The starting design is an antibody Fv modelled against xanthine-guanine phosphoribosyltransferase from Oleidesulfovibrio alaskensis. Its heavy chain rests on a target helix and a nearby loop, while its light chain lies along an adjoining strand. All structures and outcomes here are computational predictions, and none comes from an assay.

Target: MADPDRYNKMFPVSWEQLHRDTRALSWRLMERGPFKGIVAITRGGLVPAAILARELEVRLVDTICIASYDWKSQGGISVLKGVEGDGEGWLIVDDLVDTGTTARAVREMLPKAHFATVYAKPSGRPVVDTYITEVSQDTWILFPWDSEIQYVQPLVNRRQEG

Starting design: VH: EVKLLESGGGLVQPGGSQKLSCAASGFIFTFYWMSWVRQAPGKGLEWIGEIGEDGDEINYTPSLKDKFIISRDNAKNTLYLQMSKVRSEDTALYYCARDSFISKFYWGQGTTLTVSS VL: DIVMTQAAFSNPVTLGTSASISCRSSKSIENEYGVYLLYWYLQKPGQSPQLLIYQLFRRFSGVPDRFSSSGSGTDFTLRISRVEAEDVGVYYCAQNYEGPRTFGGGTKLEIK

Here is the predicted structure of the unmutated complex.
């Protein structure tokens, strides 16, 4: 039985580090271009896509929006917003490929696109074409948009409120 | 390129047993659920069942549950369909299919099982 | 099991005109996100089925824009504008809302 209180590795990412890593990703993508457009996988792909669009001078940016709550068979995702075409000449961008579930779905919708993420984990790495940093599967990547400084009560006070 | 090649069909007598195989290549086999679908002559498509990536979850059409056993060998990139106590209504073209998140089945060409006495 | 119902034949159509194929589900196939888990497949003569439309109205990549799909409740329609000779075959609707996955009986499209 998994221990729900056990912490695994953490990989905190500042805004500056995300910017640097995404610019490094743009360097790797230059030889694959030019791209006629970028598709961001929402939401995590939005910020990397904005940086890549600037660095690669791509003005056409679109999105794919997917919900993935109902896991049964491989039909457990819902496409809230898709895009047209087969992806030829397009770059697909996400922040991270973890298990590769979302990436596999997007590849079936846009099979001719180039797929890039800033970060990759081993289970998802085979599904993407380009990434910058691989971290272990049990690493928690703390993206800058998920973090904030806030007051937290001492642990003894939280237990009493329980 | 995704390739699925079914084999093991042919002529079988009523009450017999048969095992169909599906050799997969061109993709990472362990990333995908696999399915069996059959099509009787002149009839429509009938979903038989599916098996998850590691083989731990297997679902069947309820009326077919006692007749078929689906398994996979991930080391050999091969999907199997074991049939028992076949009857004439089991005569069909049997497709191996890679399932997907948008329900785009990637189909093999199928292997024909003919049940006759 | 969810039953998907189709008529076995459409009327033969003249090339370049429109065709419609109907499908009815025995219960709702709309999930909590408002997405209909309805799929259309084409099986051309001698071929394996191929996906045309997923999740009610989403055209699979490479499928011509003359194919479209609509519906509400339990009634769904595939429309083919400007029918071409390559559109000949059997059209299946299917659901993936709940197990087991089920297909309609198929509707054969014929050209005059």
């Amino acid at each position: 039985m998994a221990d729900p209180d056990r912490y695994n590795k953490m990989f905190p990412v500042s805004w500056e580090q995300l910017h640097r890593d995404t610019r490094a990703l743009s360097w790797r993508l230059m030889e694959r271009g030019p791209f006629k457009g970028i598709v961001a996988i929402t939401r995590g792909g939005l910020v990397p896509a904005a940086i890549l669009a600037r660095e690669l001078e791509v003005r056409l940016v679109d999105t794919i929006c997917i919900a993935s709550y109902d896991w049964k068979s491989q039909g457990g995702i819902s496409v809230l917003k898709g895009v047209e075409g087969d992806g030829e000449g397009w770059l697909i961008v996400d922040d991270l490929v973890d298990t590769g579930t979302t990436a596999r779905a997007v590849r079936e919708m846009l099979p001719k696109a180039h797929f890039a993420t800033v970060y990759a984990k081993p289970s998802g790495r085979p599904v993407v074409d380009t990434y910058i940093t691989e971290v272990s599967q049990d690493t928690w990547i703390l993206f800058p948009w998920d973090s904030e400084i806030q007051y937290v009560q001492p642990l003894v006070n939280r237990r009493q409120e329980g | 390129e995704v390739k699925l090649l079914e084999s093991g069909g042919g002529l079988v007598q009523p009450g017999g047993s048969q095992k169909l195989s599906c050799a997969a290549s061109g993709f990472i086999f362990t990333f995908y659920w696999m399915s069996w679908v059959r099509q009787a002559p002149g009839k429509g498509l009938e979903w038989i069942g599916e098996i998850g990536e590691d083989g731990d979850e297997i679902n069947y059409t309820p009326s077919l549950k006692d007749k078929f056993i689906i398994s996979r060998d991930n080391a050999k990139n091969t999907l199997y369909l074991q049939m028992s106590k076949v009857r004439s209504e089991d005569t069909a073209l049997y497709y191996c299919a890679r399932d997907s998140f948008i329900s785009k089945f990637y189909w093999g060409q199928g292997t024909t099982l003919t049940v006759s006495s | 099991d969810i039953v998907m119902t189709q008529a076995a034949f459409s009327n033969p159509v003249t090339l370049g005109t429109s065709a419609s194929i109907s499908c009815r589900s025995s219960k709702s196939i709309e999930n909590e996100y408002g997405v209909y888990l309805l799929y259309w497949y084409l099986q051309k003569p001698g071929q394996s089925p191929q996906l045309l439309i997923y999740q009610l109205f989403r055209r699979f990549s490479g499928v011509p824009d003359r194919f479209s799909s609509s519906g509400s409740g339990t009634d769904f329609t595939l429309r083919i504008s400007r029918v071409e000779a390559e559109d000949v075959g059997v059209y299946y609707c299917a659901q993936n809302y709940e197990g087991p996955r089920t297909f309609g009986g198929g509707t054969k499209l014929e050209i005059k």

Numbering runs sequentially along each chain, without an antibody numbering scheme. Heavy-chain Phe101, in CDR-H3, nestles among target Trp71, Gln74, Ile77, Thr101, Arg104 and Ala105. Light-chain Gln55 and Arg58 hydrogen-bond to the backbone of the target strand around Val79. Each candidate is made from, and compared with, the incumbent: the best design so far.

What happens with heavy-chain F101W + light-chain S61D? The predicted effect is strongly negative. The candidate cannot be placed reliably on the target, so its contacts are unknown. Tryptophan may be too bulky for the phenylalanine's site, or aspartate may repel target Asp86, which Ser61 touches in the incumbent.

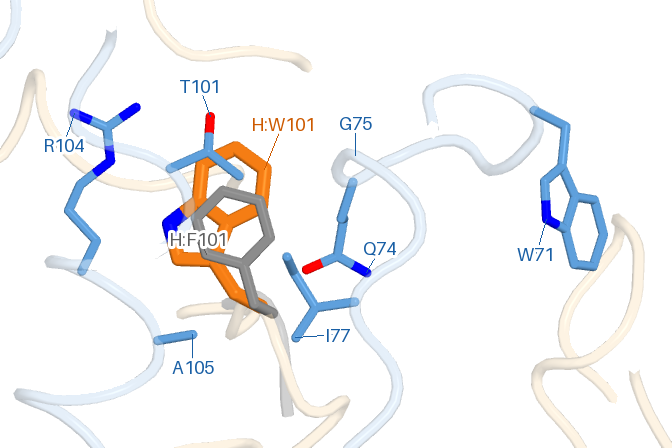
Heavy-chain F101W near target Trp71, Ile77 and Arg104, with the old side chain gray, the new one orange and target residues blue. These views use one predicted model apiece and draw its polar contacts as dashes; only those that persist from model to model count as bonds in the text.

How does heavy-chain F31W + E50R fare? The predicted effect is neutral. In CDR-H1, Trp31 keeps phenylalanine's packing on target Arg104, Pro126 and Val127 but loses its backbone hydrogen bonds. In CDR-H2, Arg50 bonds to the target's Gln74 backbone, where glutamate bonded to Ser73. The incumbent stays.

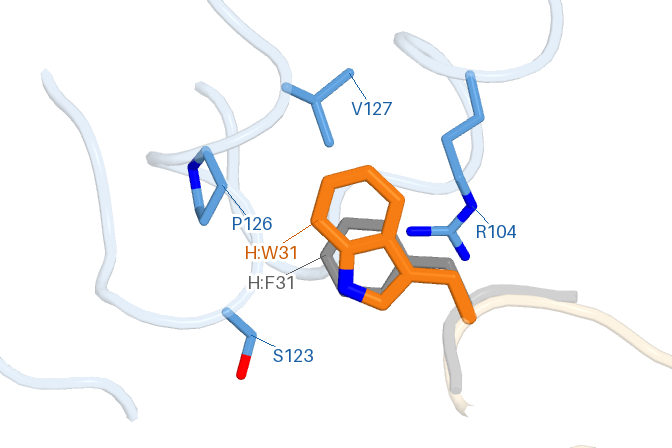
Heavy-chain F31W beside target Arg104, Pro126 and Val127.

What about heavy-chain F101L? Here the predicted effect is positive, and the candidate becomes the incumbent. Leucine keeps target Ile77, Thr101 and Ala105, adds Gly76, and gives up Trp71, Gln74 and Arg104. A smaller, flexible hydrophobic side chain may settle more easily between helix and strand in this setting, though the contacts alone do not explain the gain.

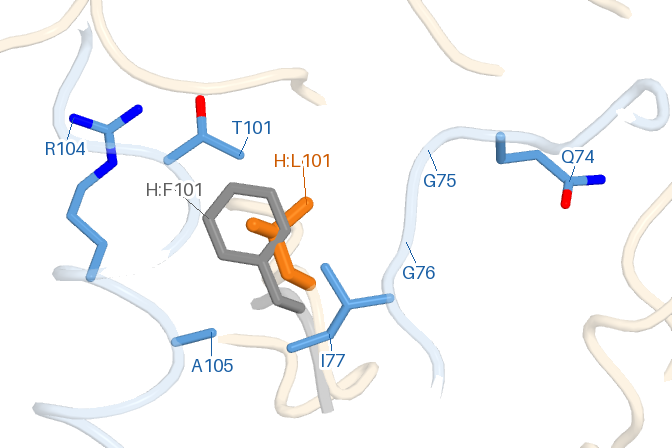
Heavy-chain F101L among target Gly76, Ile77, Thr101 and Ala105.

What does light-chain Y33I do? Its predicted effect is negative, so it is dropped. This CDR-L1 tyrosine spans target Ala67, Tyr69 and Leu80, whereas isoleucine packs only on Ser78. A short side chain with no polar group probably cannot make up for the lost ring.

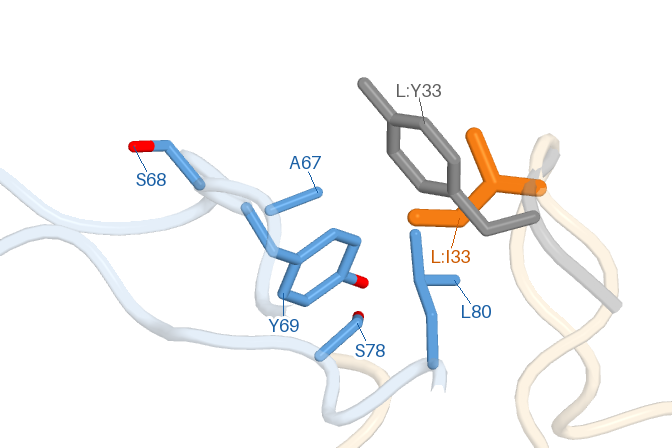
Light-chain Y33I near target Ala67, Tyr69, Ser78 and Leu80.

How does light-chain N31K + S61G compare? The pair has a negative predicted effect and is set aside. Asn31 hydrogen-bonds to target Ser78, but the longer lysine only grazes Ser78 and Tyr69. Glycine, lacking a side chain, loses the contact Ser61 now makes with target Pro111. Either loss could be responsible.

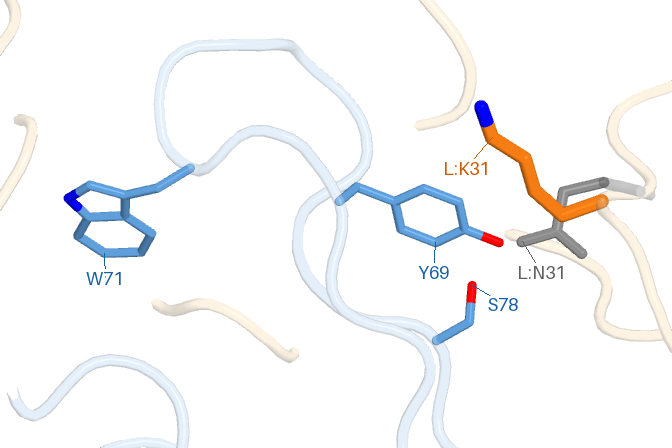
Light-chain N31K beside target Tyr69 and Ser78.

What follows from heavy-chain S100A + I102Y? The predicted effect is strongly negative, and the incumbent stands. Alanine cannot make serine's hydrogen bond to target Glu108. Tyr102 adds Ala105 and Met109 to isoleucine's contacts with target Ile77 and Glu108, but heavy-chain Leu101 loses target Ile77 and Thr101. The large ring may push CDR-H3 out of position, although neither substitution is tested alone.

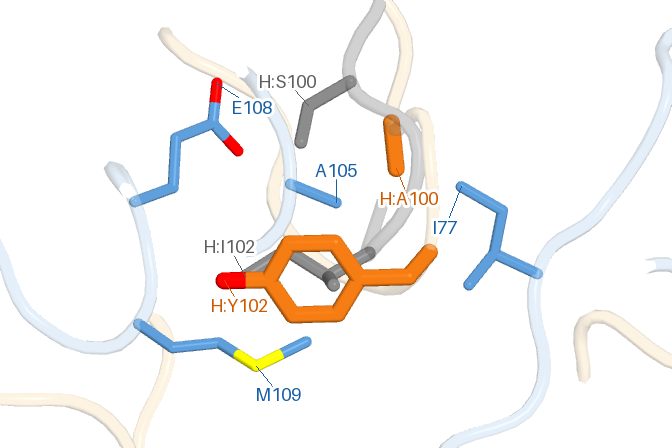
Heavy-chain S100A + I102Y near target Ile77, Ala105, Glu108 and Met109.

Does light-chain F60Y + P100G matter? In predicted effect the pair is neutral, and it is not kept. Either ring at position 60 only brushes target Glu108, and glycine removes proline's faint contact with target Gln74. Both positions are peripheral, which probably explains the indifference.

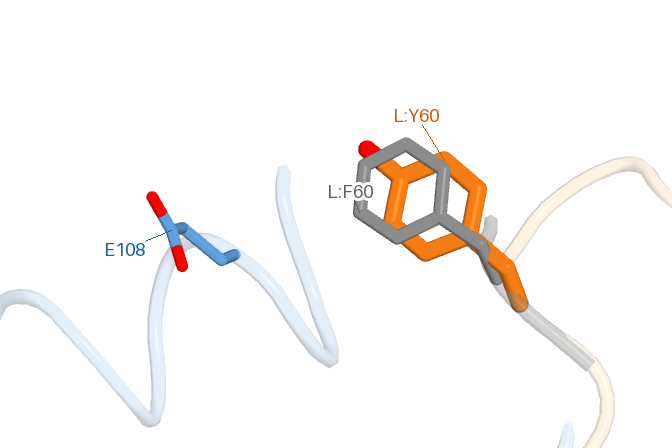
Light-chain F60Y beside target Glu108.

What comes of light-chain R58H + S61Y? The predicted effect is positive, making this the new incumbent. In CDR-L2, His58 preserves arginine's packing on target Val79 and its hydrogen bond to that residue's backbone, and adds contact with Lys81. Tyr61 covers target Asp86 as well as Pro111. Broader packing, or less positive charge near Lys81, may help, but the credit belongs to the pair.

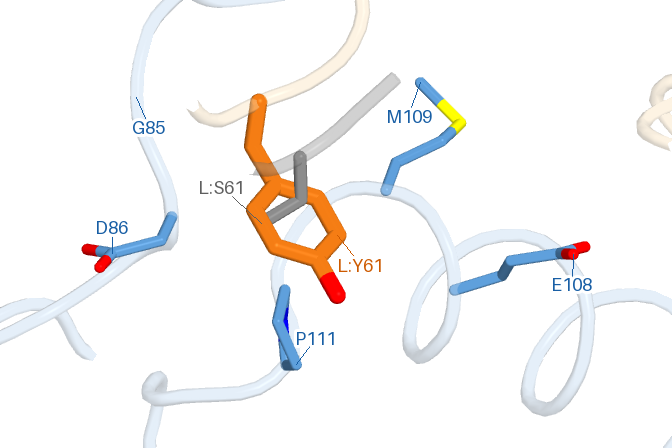
Light-chain S61Y beside target Asp86 and Pro111.

What if the substitution is heavy-chain L101Q? The predicted effect is neutral, so leucine stays. Glutamine retains the backbone-to-backbone hydrogen bond that Leu101 now makes with target Ile77, and packs on Ile77 and Thr101 while losing Ala105. The site apparently accepts a polar side chain of similar size.

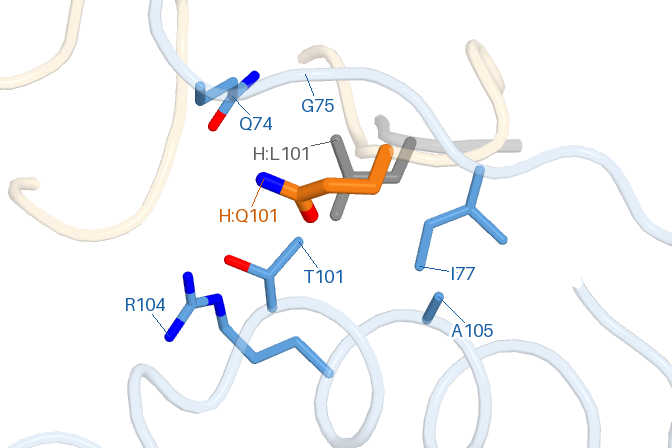
Heavy-chain L101Q among target Ile77, Thr101 and Ala105.

Where does heavy-chain Y32Q + D99Q land? Level with the incumbent: the predicted effect is neutral. Gln32 loses tyrosine's marginal contact with target Arg104, while Gln99 hydrogen-bonds to the backbone of target Gln74, which aspartate only skims. The new bond may do little more than replace one to water. Neither substitution is kept.

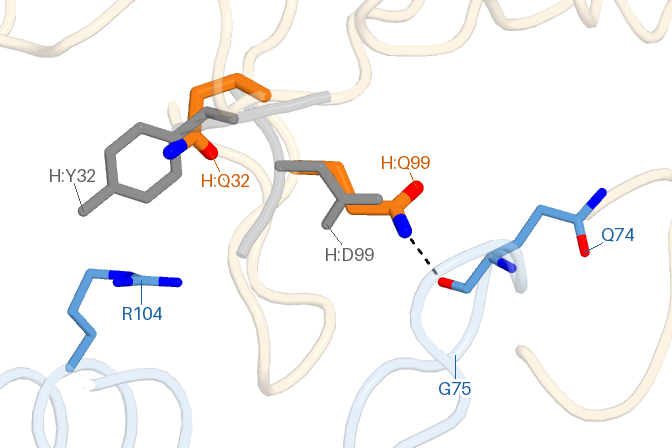
Heavy-chain Y32Q + D99Q near target Gln74 and Arg104.

What does heavy-chain Y106P bring? Its predicted effect is negligible, and the incumbent remains. Tyrosine, at the end of CDR-H3, packs on target Glu108, whereas proline makes no lasting contact. Meanwhile light-chain Arg101 picks up target Gln74. The tyrosine's contact seems dispensable.

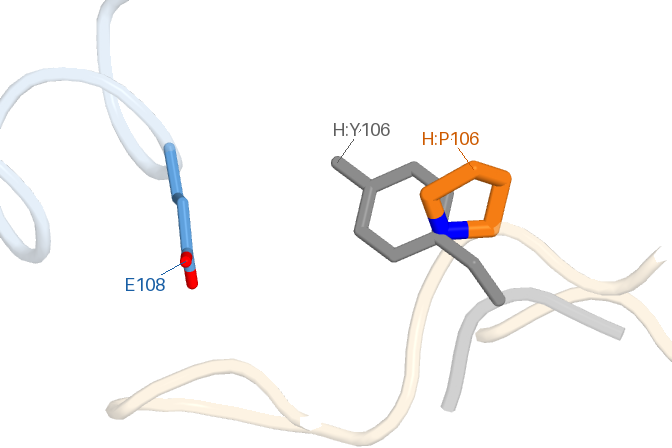
Heavy-chain Y106P near target Glu108.

How does heavy-chain W33D + S100G perform? The predicted effect is positive, and the candidate takes over as incumbent. Asp33 gives up tryptophan's packing on target Gln74, and Gly100 loses serine's hydrogen bond to target Glu108. However, heavy-chain Leu101 gains a backbone hydrogen bond to Glu108 and packing on target Arg104, and heavy-chain Phe31 gains target Val127. Removing bulk and adding flexibility may let the loops settle closer, though the two substitutions cannot be separated. Losing the serine's bond is evidently not always costly.

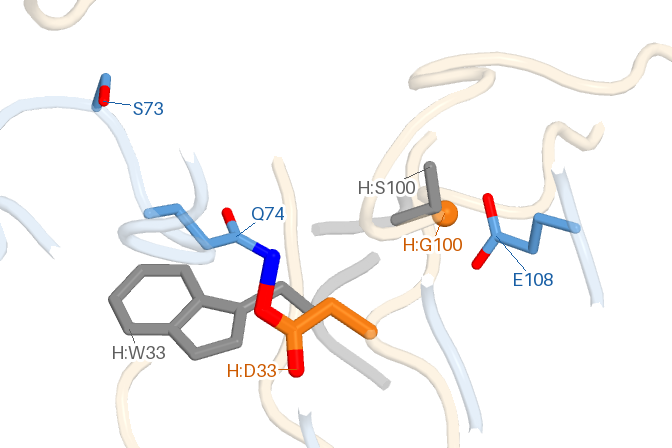
Heavy-chain W33D + S100G near target Ser73, Gln74 and Glu108.

What does heavy-chain L101I change? The predicted effect is neutral, and leucine is retained. Isoleucine keeps the packing on target Ile77, Thr101, Arg104 and Ala105 and the backbone bond to Glu108, and also touches Gln74. The two isomers appear to fill the site equally well.

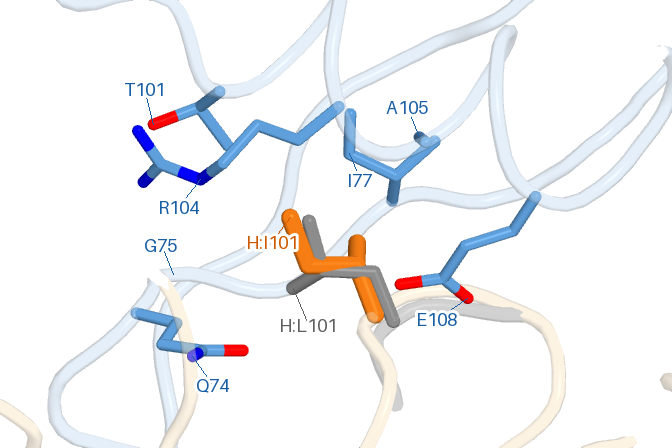
Heavy-chain L101I among target Gln74, Ile77, Arg104 and Ala105.

And light-chain Y33N? This has a neutral predicted effect, so tyrosine stays. Asparagine loses the ring's packing on target Ala67, Ser68 and Tyr69, but keeps its hydrogen bond to the Ser68 backbone and adds one to Ser78. Target Lys72 forms salt bridges with heavy-chain Asp33 and Glu50, while also nearing the like-charged light-chain Arg101. Polar bonds may offset the lost packing, an option isoleucine lacks.

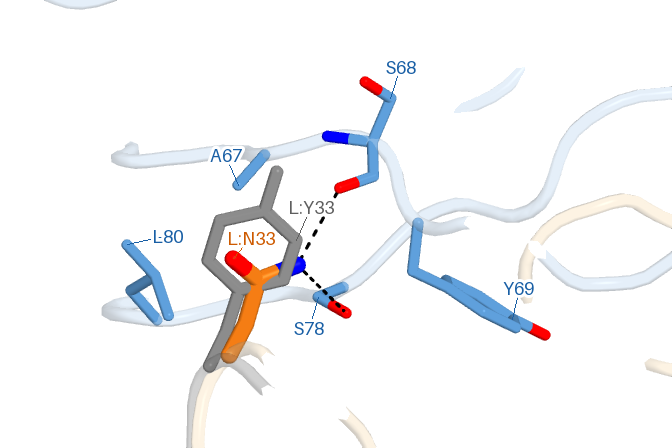
Light-chain Y33N near target Ser68, Tyr69 and Ser78.

What results from heavy-chain L101F + light-chain Y33R? The predicted effect is neutral, leaving the incumbent in place. Phe101 reproduces leucine's contacts. Arg33 loses the bond to target Ser68 but is long enough to pack on Ala67 and Tyr69. Leucine's earlier advantage may depend on its surroundings, or the two substitutions may offset each other.

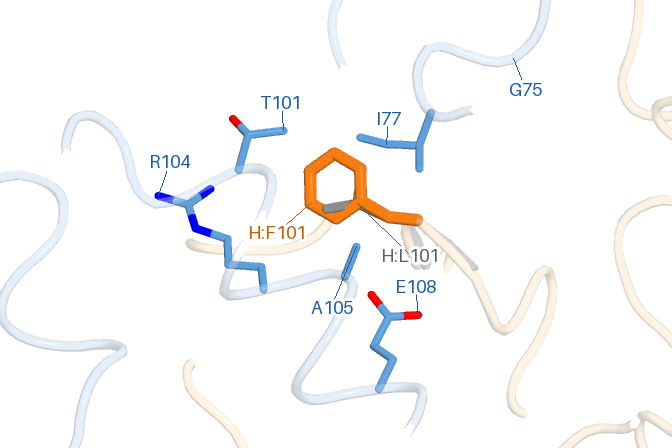
Heavy-chain L101F among target Ile77, Thr101, Arg104 and Ala105.

The best design overall carries heavy-chain W33D + S100G + F101L and light-chain R58H + S61Y. Its predicted binding is far better than the starting design's, and its interface is modelled with confidence.

Final design: VH: EVKLLESGGGLVQPGGSQKLSCAASGFIFTFYDMSWVRQAPGKGLEWIGEIGEDGDEINYTPSLKDKFIISRDNAKNTLYLQMSKVRSEDTALYYCARDGLISKFYWGQGTTLTVSS VL: DIVMTQAAFSNPVTLGTSASISCRSSKSIENEYGVYLLYWYLQKPGQSPQLLIYQLFHRFYGVPDRFSSSGSGTDFTLRISRVEAEDVGVYYCAQNYEGPRTFGGGTKLEIK

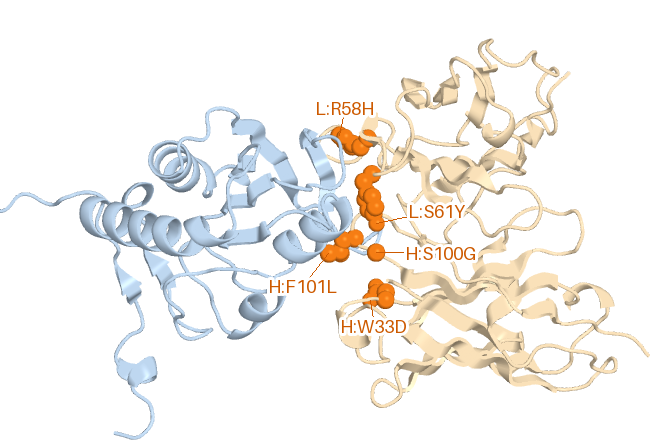
The final complex, with the target pale blue, the binder pale orange and side chains that differ from the start as orange spheres.

On the target's helix, the predictions favor a close-fitting CDR-H3. Heavy-chain position 101 suits a medium-sized side chain against target Ile77, Thr101, Arg104 and Ala105: leucine, with isoleucine and glutamine comparable. Heavy-chain Ile102 packs on target Ala105 and Met109, and the backbone of heavy-chain residues 101 to 103 hydrogen-bonds to Glu108. Heavy-chain Gly100 with Asp33 suits this arrangement, and an aromatic at heavy-chain position 31 covers target Arg104 and Val127.

Along the strand, they favor light-chain hydrogen bonds: Asn31 to target Ser78, Gln55 to the Ile77 and Val79 backbone, and His58 to the Val79 backbone. Light-chain position 33 does best with reach or polarity. Light-chain Tyr61 covers target Asp86 and Pro111, and the untested Arg59 pairs with target Glu84.

The predictions disfavor isoleucine at light-chain position 33. They also caution against tryptophan at heavy-chain 101 with aspartate at light-chain 61, heavy-chain Ala100 with Tyr102, and light-chain Lys31 with Gly61, each judged only as a pair.